# Binding the helical face of a CsoR family regulator

The binder covers a helical surface of a CsoR family transcriptional regulator from Atopobium, where a strip of leucines, valines and isoleucines runs between charged and polar edges. It is an 87-residue minibinder that presents its first two helices to this surface. All structures and binding effects here come from computation, not measurement.

Target sequence: MTECPTCHIKHTPRSEQLVKDTTTRLNRAIGQLNGVKQMIEEGRYCGDVLVQLAAAQSAVKAVSRMLLEDHLQSCVVEEIQQGNTEVISEVVDLLKKFS

Starting binder: GEEDYIRQFRIIMRILRQILELAAEKAKDEEEFKEDAEKVFELQYAVAELFKDDDEEIDEKIQEEYAKESVKMRKLFARLLKKIKKQ

A model of the two together, with the target as the first chain:
Amino acid sequence: MTECPTCHIKHTPRSEQLVKDTTTRLNRAIGQLNGVKQMIEEGRYCGDVLVQLAAAQSAVKAVSRMLLEDHLQSCVVEEIQQGNTEVISEVVDLLKKFS
Amino acid sequence: GEEDYIRQFRIIMRILRQILELAAEKAKDEEEFKEDAEKVFELQYAVAELFKDDDEEIDEKIQEEYAKESVKMRKLFARLLKKIKKQ
């Protein structure tokens, strides 16, 4: 089975600043989740655990917003300029997974 | 902070307006543009949902901004539709 030549043309964001900003926020979220896991194992107060878990969720959502902005401005605009307006529906479907 | 959050929302809404303009440019006729525009309106709503949070103050702020951006989008749609009809 021959691989499609365009299967890897879909590029992730290439900005070094975007990569740095998103990975920094992800590292924060990872740290927060590790903290939550440890708090649960230690039997810490549920309210404190939930507050930190909410902070991790917020950090992850911030990353989602950053990646969406870049995707729209770069890939989606470019696809539409080439005549592929079906990409609009694809992004809508993608966003429904984050709701 | 919170101002950066709203600023990012406005930037994305501006990009969605650019997408509507491009859809109008690429549409073969009025019906195709209307179909693509409906997808853009749906995308605008989906973005607003991504920006909502459990924080009530943030949610209220996003709701307010979404209302303003919806007006801008609908006005743009009307202008583009008239332009297509003249072609």
């Amino acid at each position: 089975m021959t691989e499609c030549p365009t299967c890897h043309i879909k590029h992730t964001p290439r900005s070094e600043q975007l990569v740095k900003d998103t990975t920094t926020r992800l590292n924060r979220a990872i740290g927060q989740l590790n903290g939550v896991k440890q708090m649960i194992e230690e039997g810490r107060y549920c309210g404190d655990v939930l507050v930190q878990l909410a902070a991790a969720q917020s950090a992850v959502k911030a990353v989602s917003r950053m990646l969406l902005e870049d995707h729209l401005q770069s890939c989606v605009v470019e696809e539409i300029q080439q005549g592929n307006t079906e990409v609009i529906s694809e992004v809508v479907d993608l966003l429904k997974k984050f709701s | 902070g919170e101002e950066d959050y709203i600023r990012q929302f406005r930037i994305i809404m501006r990009i969605l307006r650019q997408i509507l303009e491009l859809a109008a440019e690429k549409a073969k006729d009025e019906e195709e543009f209307k179909e693509d525009a409906e997808k853009v309106f749906e995308l605008q709503y989906a973005v607003a949902e991504l920006f909502k949070d459990d924080d009530e103050e943030i949610d209220e702020k996003i709701q307010e901004e979404y209302a303003k951006e919806s007006v801008k989008m609908r006005k743009l749609f009307a202008r583009l539709l008239k332009k297509i009809k003249k072609q």

Every substitution is in the binder, and each design is built on and compared with the current lead, initially the starting sequence.

## Around the target's Arg65

Q: Say we engineer Tyr5Trp, Leu43Pro and Leu50Ile into the binder. Is the prediction a gain, a loss or no real change in binding?

A: A large loss, with no reliable complex predicted. Originally Tyr5 in helix 1 and Leu50 in helix 2 touch target Arg65, while Leu43 meets target Val91, Val92 and Leu95. Proline may disrupt helix 2, though its effect is not isolated.

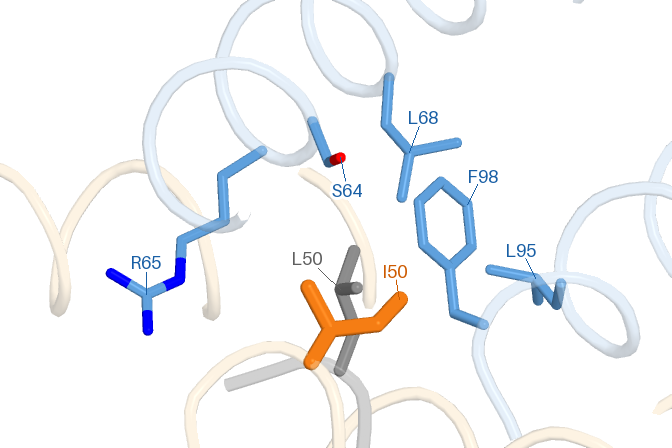
Leu50Ile near target Arg65, Leu68 and Leu95, with the old side chain gray, the new one orange and target residues blue, as in all close-ups. Only one of the repeated predictions is pictured each time, with dashes for its possible hydrogen bonds; the description keeps to bonds found in a majority of the models.

Q: Is predicted binding worse after Gln8Val?

A: Yes, it is worse. Gln8, in helix 1, rests against target Arg65 and hydrogen-bonds to Glu69. The shorter, nonpolar valine only grazes them, which probably explains the loss.

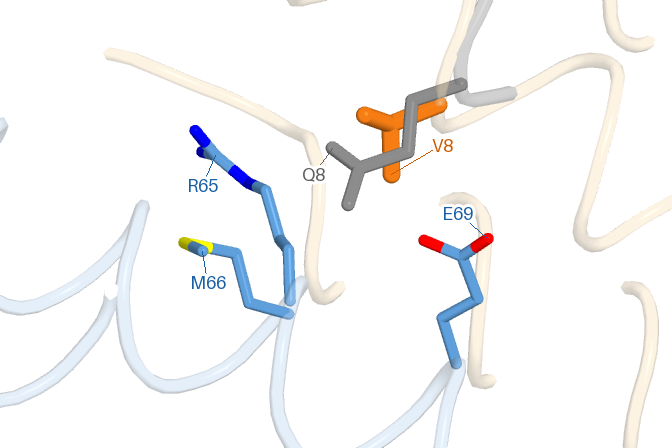
Gln8Val beside target Arg65 and Glu69.

Q: Could you say whether the modelled binder attaches better after Leu50Phe?

A: Yes, it attaches better, and this becomes the current lead. Leucine rests only on target Arg65, whereas phenylalanine also reaches Ser64, Leu68, Leu95 and Phe98, and its backbone hydrogen-bonds to Lys61. The ring appears to fill a hydrophobic hollow. Binder Ile12 and Val47 also gain contact with target Leu68.

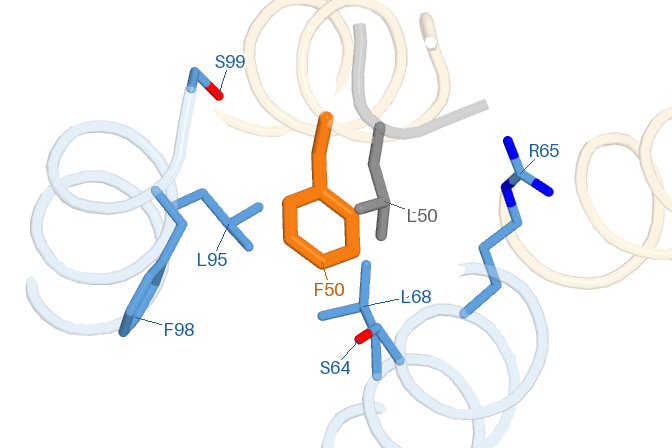
Leu50Phe among target Leu68, Leu95 and Phe98.

Q: What do Tyr5Glu, Glu49Asn and Phe50Leu do to predicted affinity?

A: They reduce it. Glu5 gains a salt bridge to target Arg65, and position 49 stays marginal. Leu50, however, gives up the ring's contacts with target Leu68, Leu95 and Phe98, the likeliest cause given the previous design.

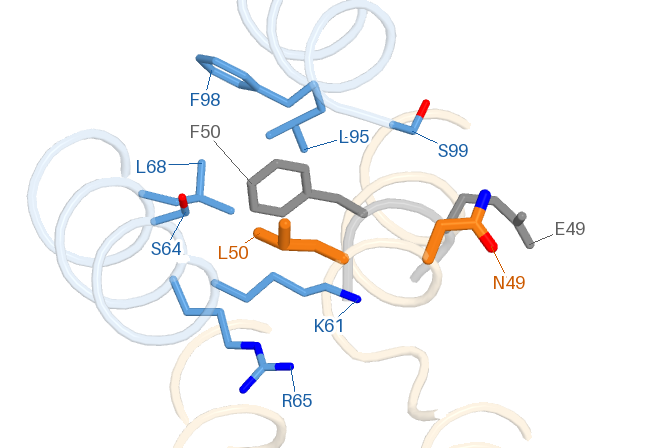
Phe50Leu and Glu49Asn near target Lys61, Arg65 and Leu95.

## Along the target's Leu72, Gln81 and Ile88

Q: Say we introduce Ile15Leu, Leu22Thr and Leu43Tyr. Is binding expected to gain, lose or hold steady?

A: It loses heavily, and the binder finds no dependable placement. In the current lead, Ile15 in helix 1 touches target Leu72 and Gln73, Leu22 touches Val77, Ile80 and Gln81, and Leu43 touches Ile88, Val91 and Val92. Tyrosine may crowd its site, while threonine offers less nonpolar surface.

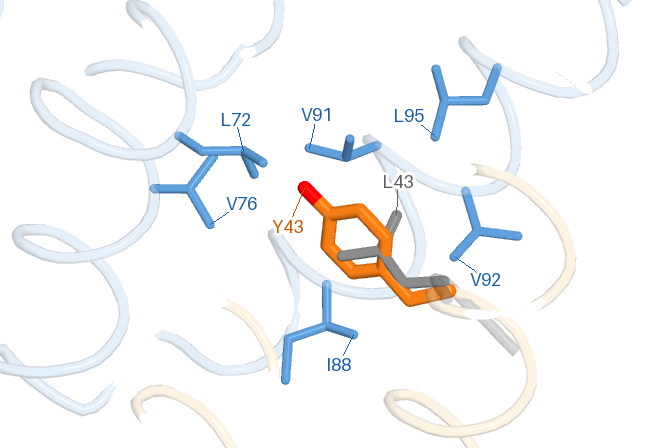
Leu43Tyr near target Ile88, Val91 and Val92.

Q: Is this a worse binder in the model after Ile15Thr, Leu43Met and Val47Arg?

A: Yes, far worse, with no trustworthy arrangement. All three original residues meet hydrophobic target side chains, including Leu68 for Val47 in helix 2. Burying arginine there is plausibly costly, as is making position 15 polar.

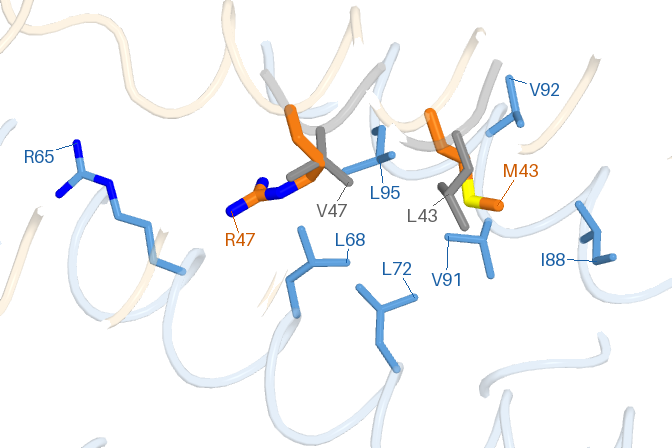
Leu43Met and Val47Arg near target Leu68, Val91 and Val92.

Q: Do Tyr5Trp, Lys39Pro and Leu43Glu improve predicted attachment?

A: No, it is much poorer, and the complex becomes uncertain. In the current lead, Tyr5 only brushes target Arg65, but Lys39 pairs with Glu86 and leans on Ile88. Proline removes that charge and may distort helix 2, while Glu43 would face a nonpolar patch.

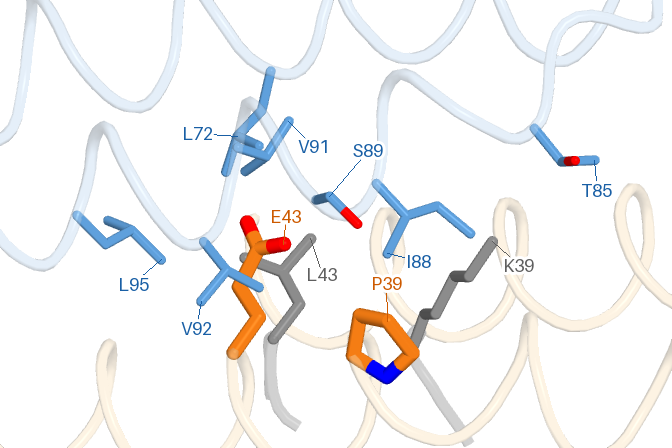
Leu43Glu and Lys39Pro near target Ile88, Val91 and Val92.

Q: How do Lys26Gln, Lys39Asp and Lys82Glu affect computed affinity?

A: They reduce it sharply, leaving no convincing docked structure. Lys26, in helix 1, had hydrogen-bonded to the backbone of target Gln81, while Lys82 in helix 3 had no steady target contact. Asp39 might repel target Glu86, but the three effects cannot be separated.

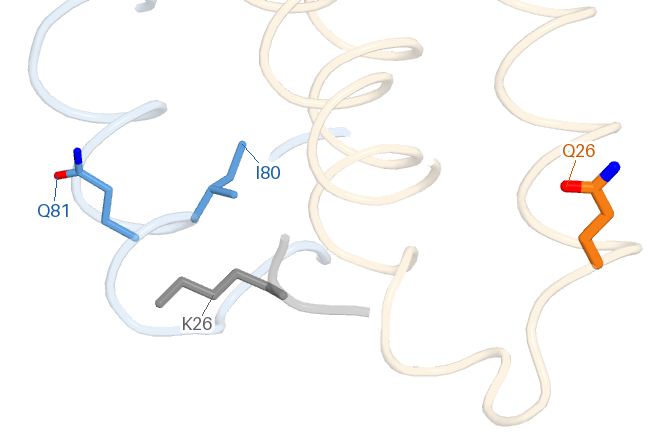
Lys26Gln near target Ile80 and Gln81, with the variant overlaid on the earlier design's pose.

## The charged edges

Q: Suppose we make Gln8Thr, Ile11Arg and Glu38Ala. Is a gain, a loss or no real change predicted?

A: A gain, and all three enter the current lead. Thr8 touches target Arg65 and Glu69 without glutamine's hydrogen bond. Arg11, in helix 1, keeps isoleucine's contact with Glu69 and adds a salt bridge, perhaps supplying the polar partner that the Gln8Val design lacks. Binder Asp4 also pairs with target Arg25, while position 38 makes no steady contact before or after. No one substitution can claim the credit.

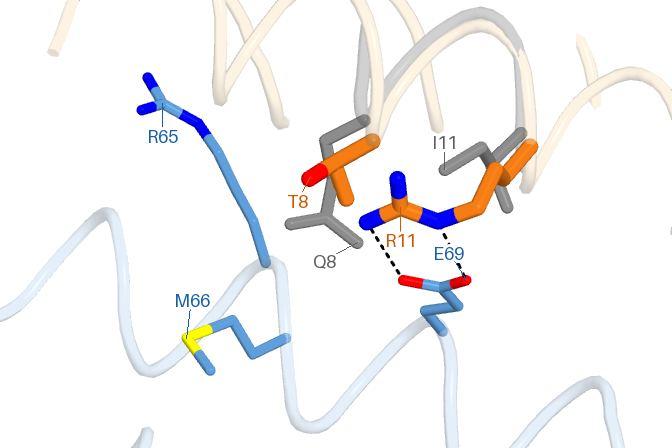
Gln8Thr and Ile11Arg beside target Arg65 and Glu69.

Q: Is binding expected to be worse after Leu16Ala, Glu42Asp and Phe51Tyr?

A: Yes, it is worse. Ala16 drops a faint contact with target Leu72. In helix 2, the shorter Asp42 still touches target Val92 but loses the salt bridge to Lys96, and Tyr51 stays against Arg65 without the earlier backbone hydrogen bond. Salt bridges gained elsewhere apparently do not compensate.

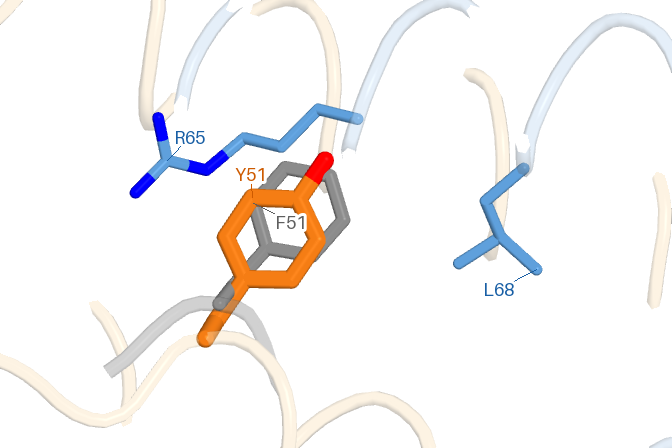
Phe51Tyr near target Arg65 and Leu68.

## The strip through the target's Leu68 and Leu95

Q: Does the modelled binder attach better with Ile15Glu, Ala46Ser and Phe50Met?

A: No, it attaches far less well. Glu15 still meets target Leu72 and Gln73, and Ser46 still meets Leu95, but both now put polar groups against leucines. Met50 keeps target Leu68 and loses Leu95. Poorer chemical matching may matter more here than lost contacts.

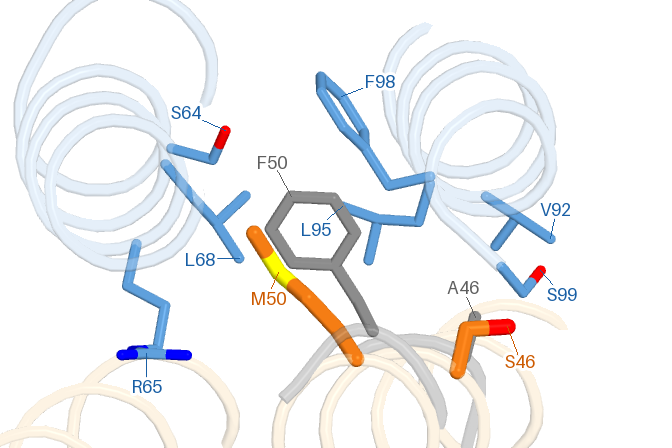
Phe50Met and Ala46Ser near target Leu68 and Leu95.

Q: What happens to predicted affinity with Ile12Arg, Ile19Met and Phe50Arg?

A: It falls steeply, and no clear binding mode emerges. In the current lead's helix 1, Ile12 meets target Leu68, Glu69 and Leu72, and Ile19 meets Ile80 and Ile88. Arginines at 12 and 50 would both bring charge toward Leu68, a likely mismatch.

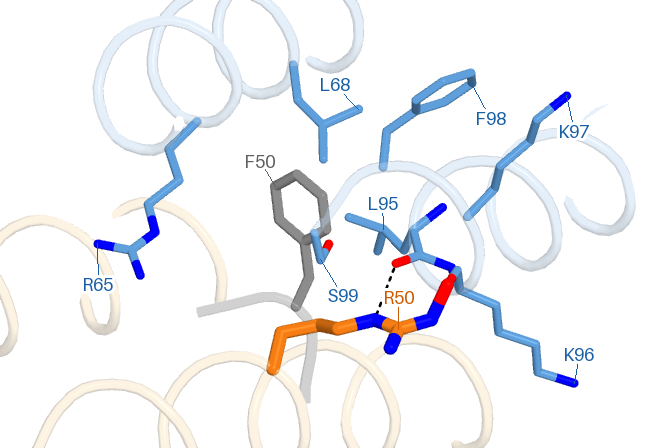
Phe50Arg near target Arg65, Leu68 and Leu95.

Q: Say we combine Ile15Lys, Glu42Ala and Leu43Gln. Does predicted binding gain, lose or stay put?

A: It loses greatly, with no credible complex. Ala42 cannot pair with target Lys96, and polar side chains replace the hydrophobic ones facing target Leu72 and Val91. Any of these could contribute.

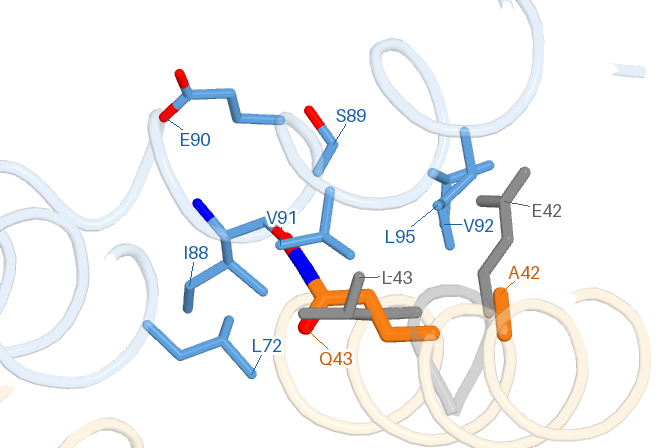
Leu43Gln and Glu42Ala near target Ile88, Val91 and Val92.

Q: Does Phe50Asp make a worse binder in the prediction?

A: Yes, it does. Aspartate retains contact with target Leu95 but loses Ser64, Leu68 and the backbone bond to Lys61. This lone substitution supports the inference that the hollow suits a large nonpolar ring.

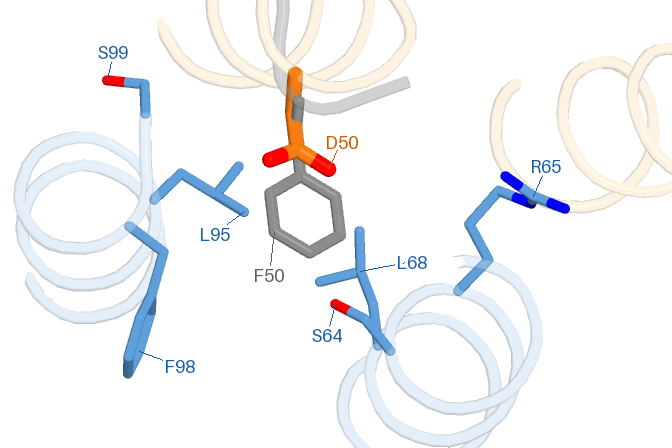
Phe50Asp near target Ser64, Leu68 and Leu95.

## The target's Gln81 end and the length of helix 1

Q: Is attachment expected to improve with Ile15Val, Lys26Ser and Leu43Ala?

A: No, it is far weaker. Val15 keeps its target partners, but Ser26 loses Gln81 and only skims Gly83 and Thr85. Ala43 loses target Ile88 and Val91 and hardly reaches Val92. The smaller side chains probably leave gaps.

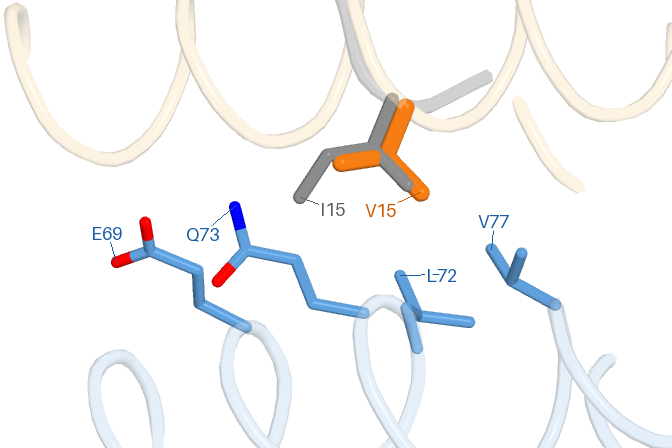
Ile15Val beside target Leu72 and Gln73.

Q: What do Asp4Glu, Tyr5Ala and Lys26Ile do to computed affinity?

A: They raise it, and all three are kept. Glu4 preserves the salt bridge to target Arg25, while Ala5 retains little of tyrosine's contact with Arg65. Ile26 trades the hydrogen bond to target Gln81 for contact with Ile80 and Gly83, and binder Asp53 gains a salt bridge to target Lys61. The added hydrophobic contact may help, but is not tested alone.

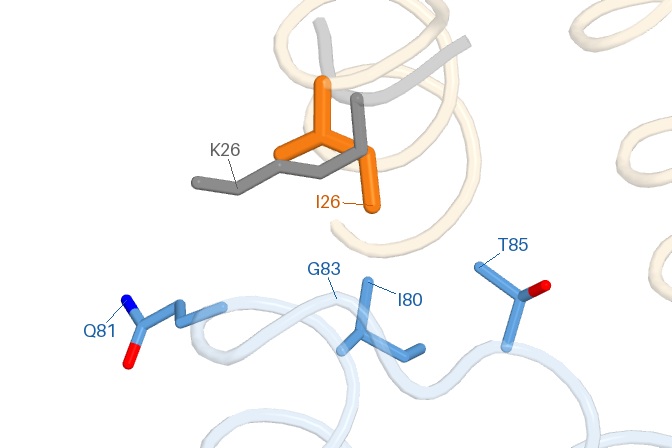
Lys26Ile near target Ile80, Gln81 and Gly83.

## The whole interface

The best design carries Asp4Glu, Tyr5Ala, Gln8Thr, Ile11Arg, Lys26Ile, Glu38Ala and Leu50Phe. Its interface is confidently modelled, and it is predicted to bind far better than the start.

Final binder: GEEEAIRTFRRIMRILRQILELAAEIAKDEEEFKEDAAKVFELQYAVAEFFKDDDEEIDEKIQEEYAKESVKMRKLFARLLKKIKKQ

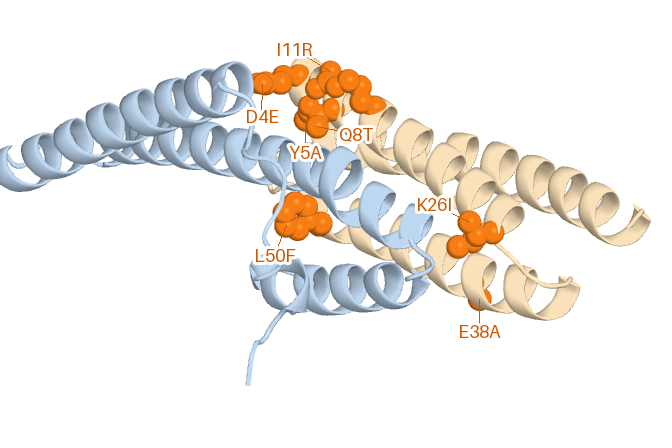
The final complex, with the target pale blue, the binder pale orange and side chains that differ from the start as orange spheres.

The predictions favor a hydrophobic core, with the clearest evidence for phenylalanine at binder position 50, against target Leu68, Leu95 and Phe98. Binder Ile12, Ile15, Ile19, Leu22, Leu43, Ala46 and Val47 continue the nonpolar surface, and Ile26 extends it at target Ile80. Every design altering Ile15 or Leu43 fares far worse, though always with other substitutions present.

At the edges, the predictions favor complementary charges: binder Glu4 with target Arg25, Arg11 with Glu69, Lys39 with Glu86, Glu42 with Lys96, and Asp53 with Lys61 and Arg65. They argue against prolines in helix 2, charged or undersized residues in the core, and leaving target Glu69 without a polar partner.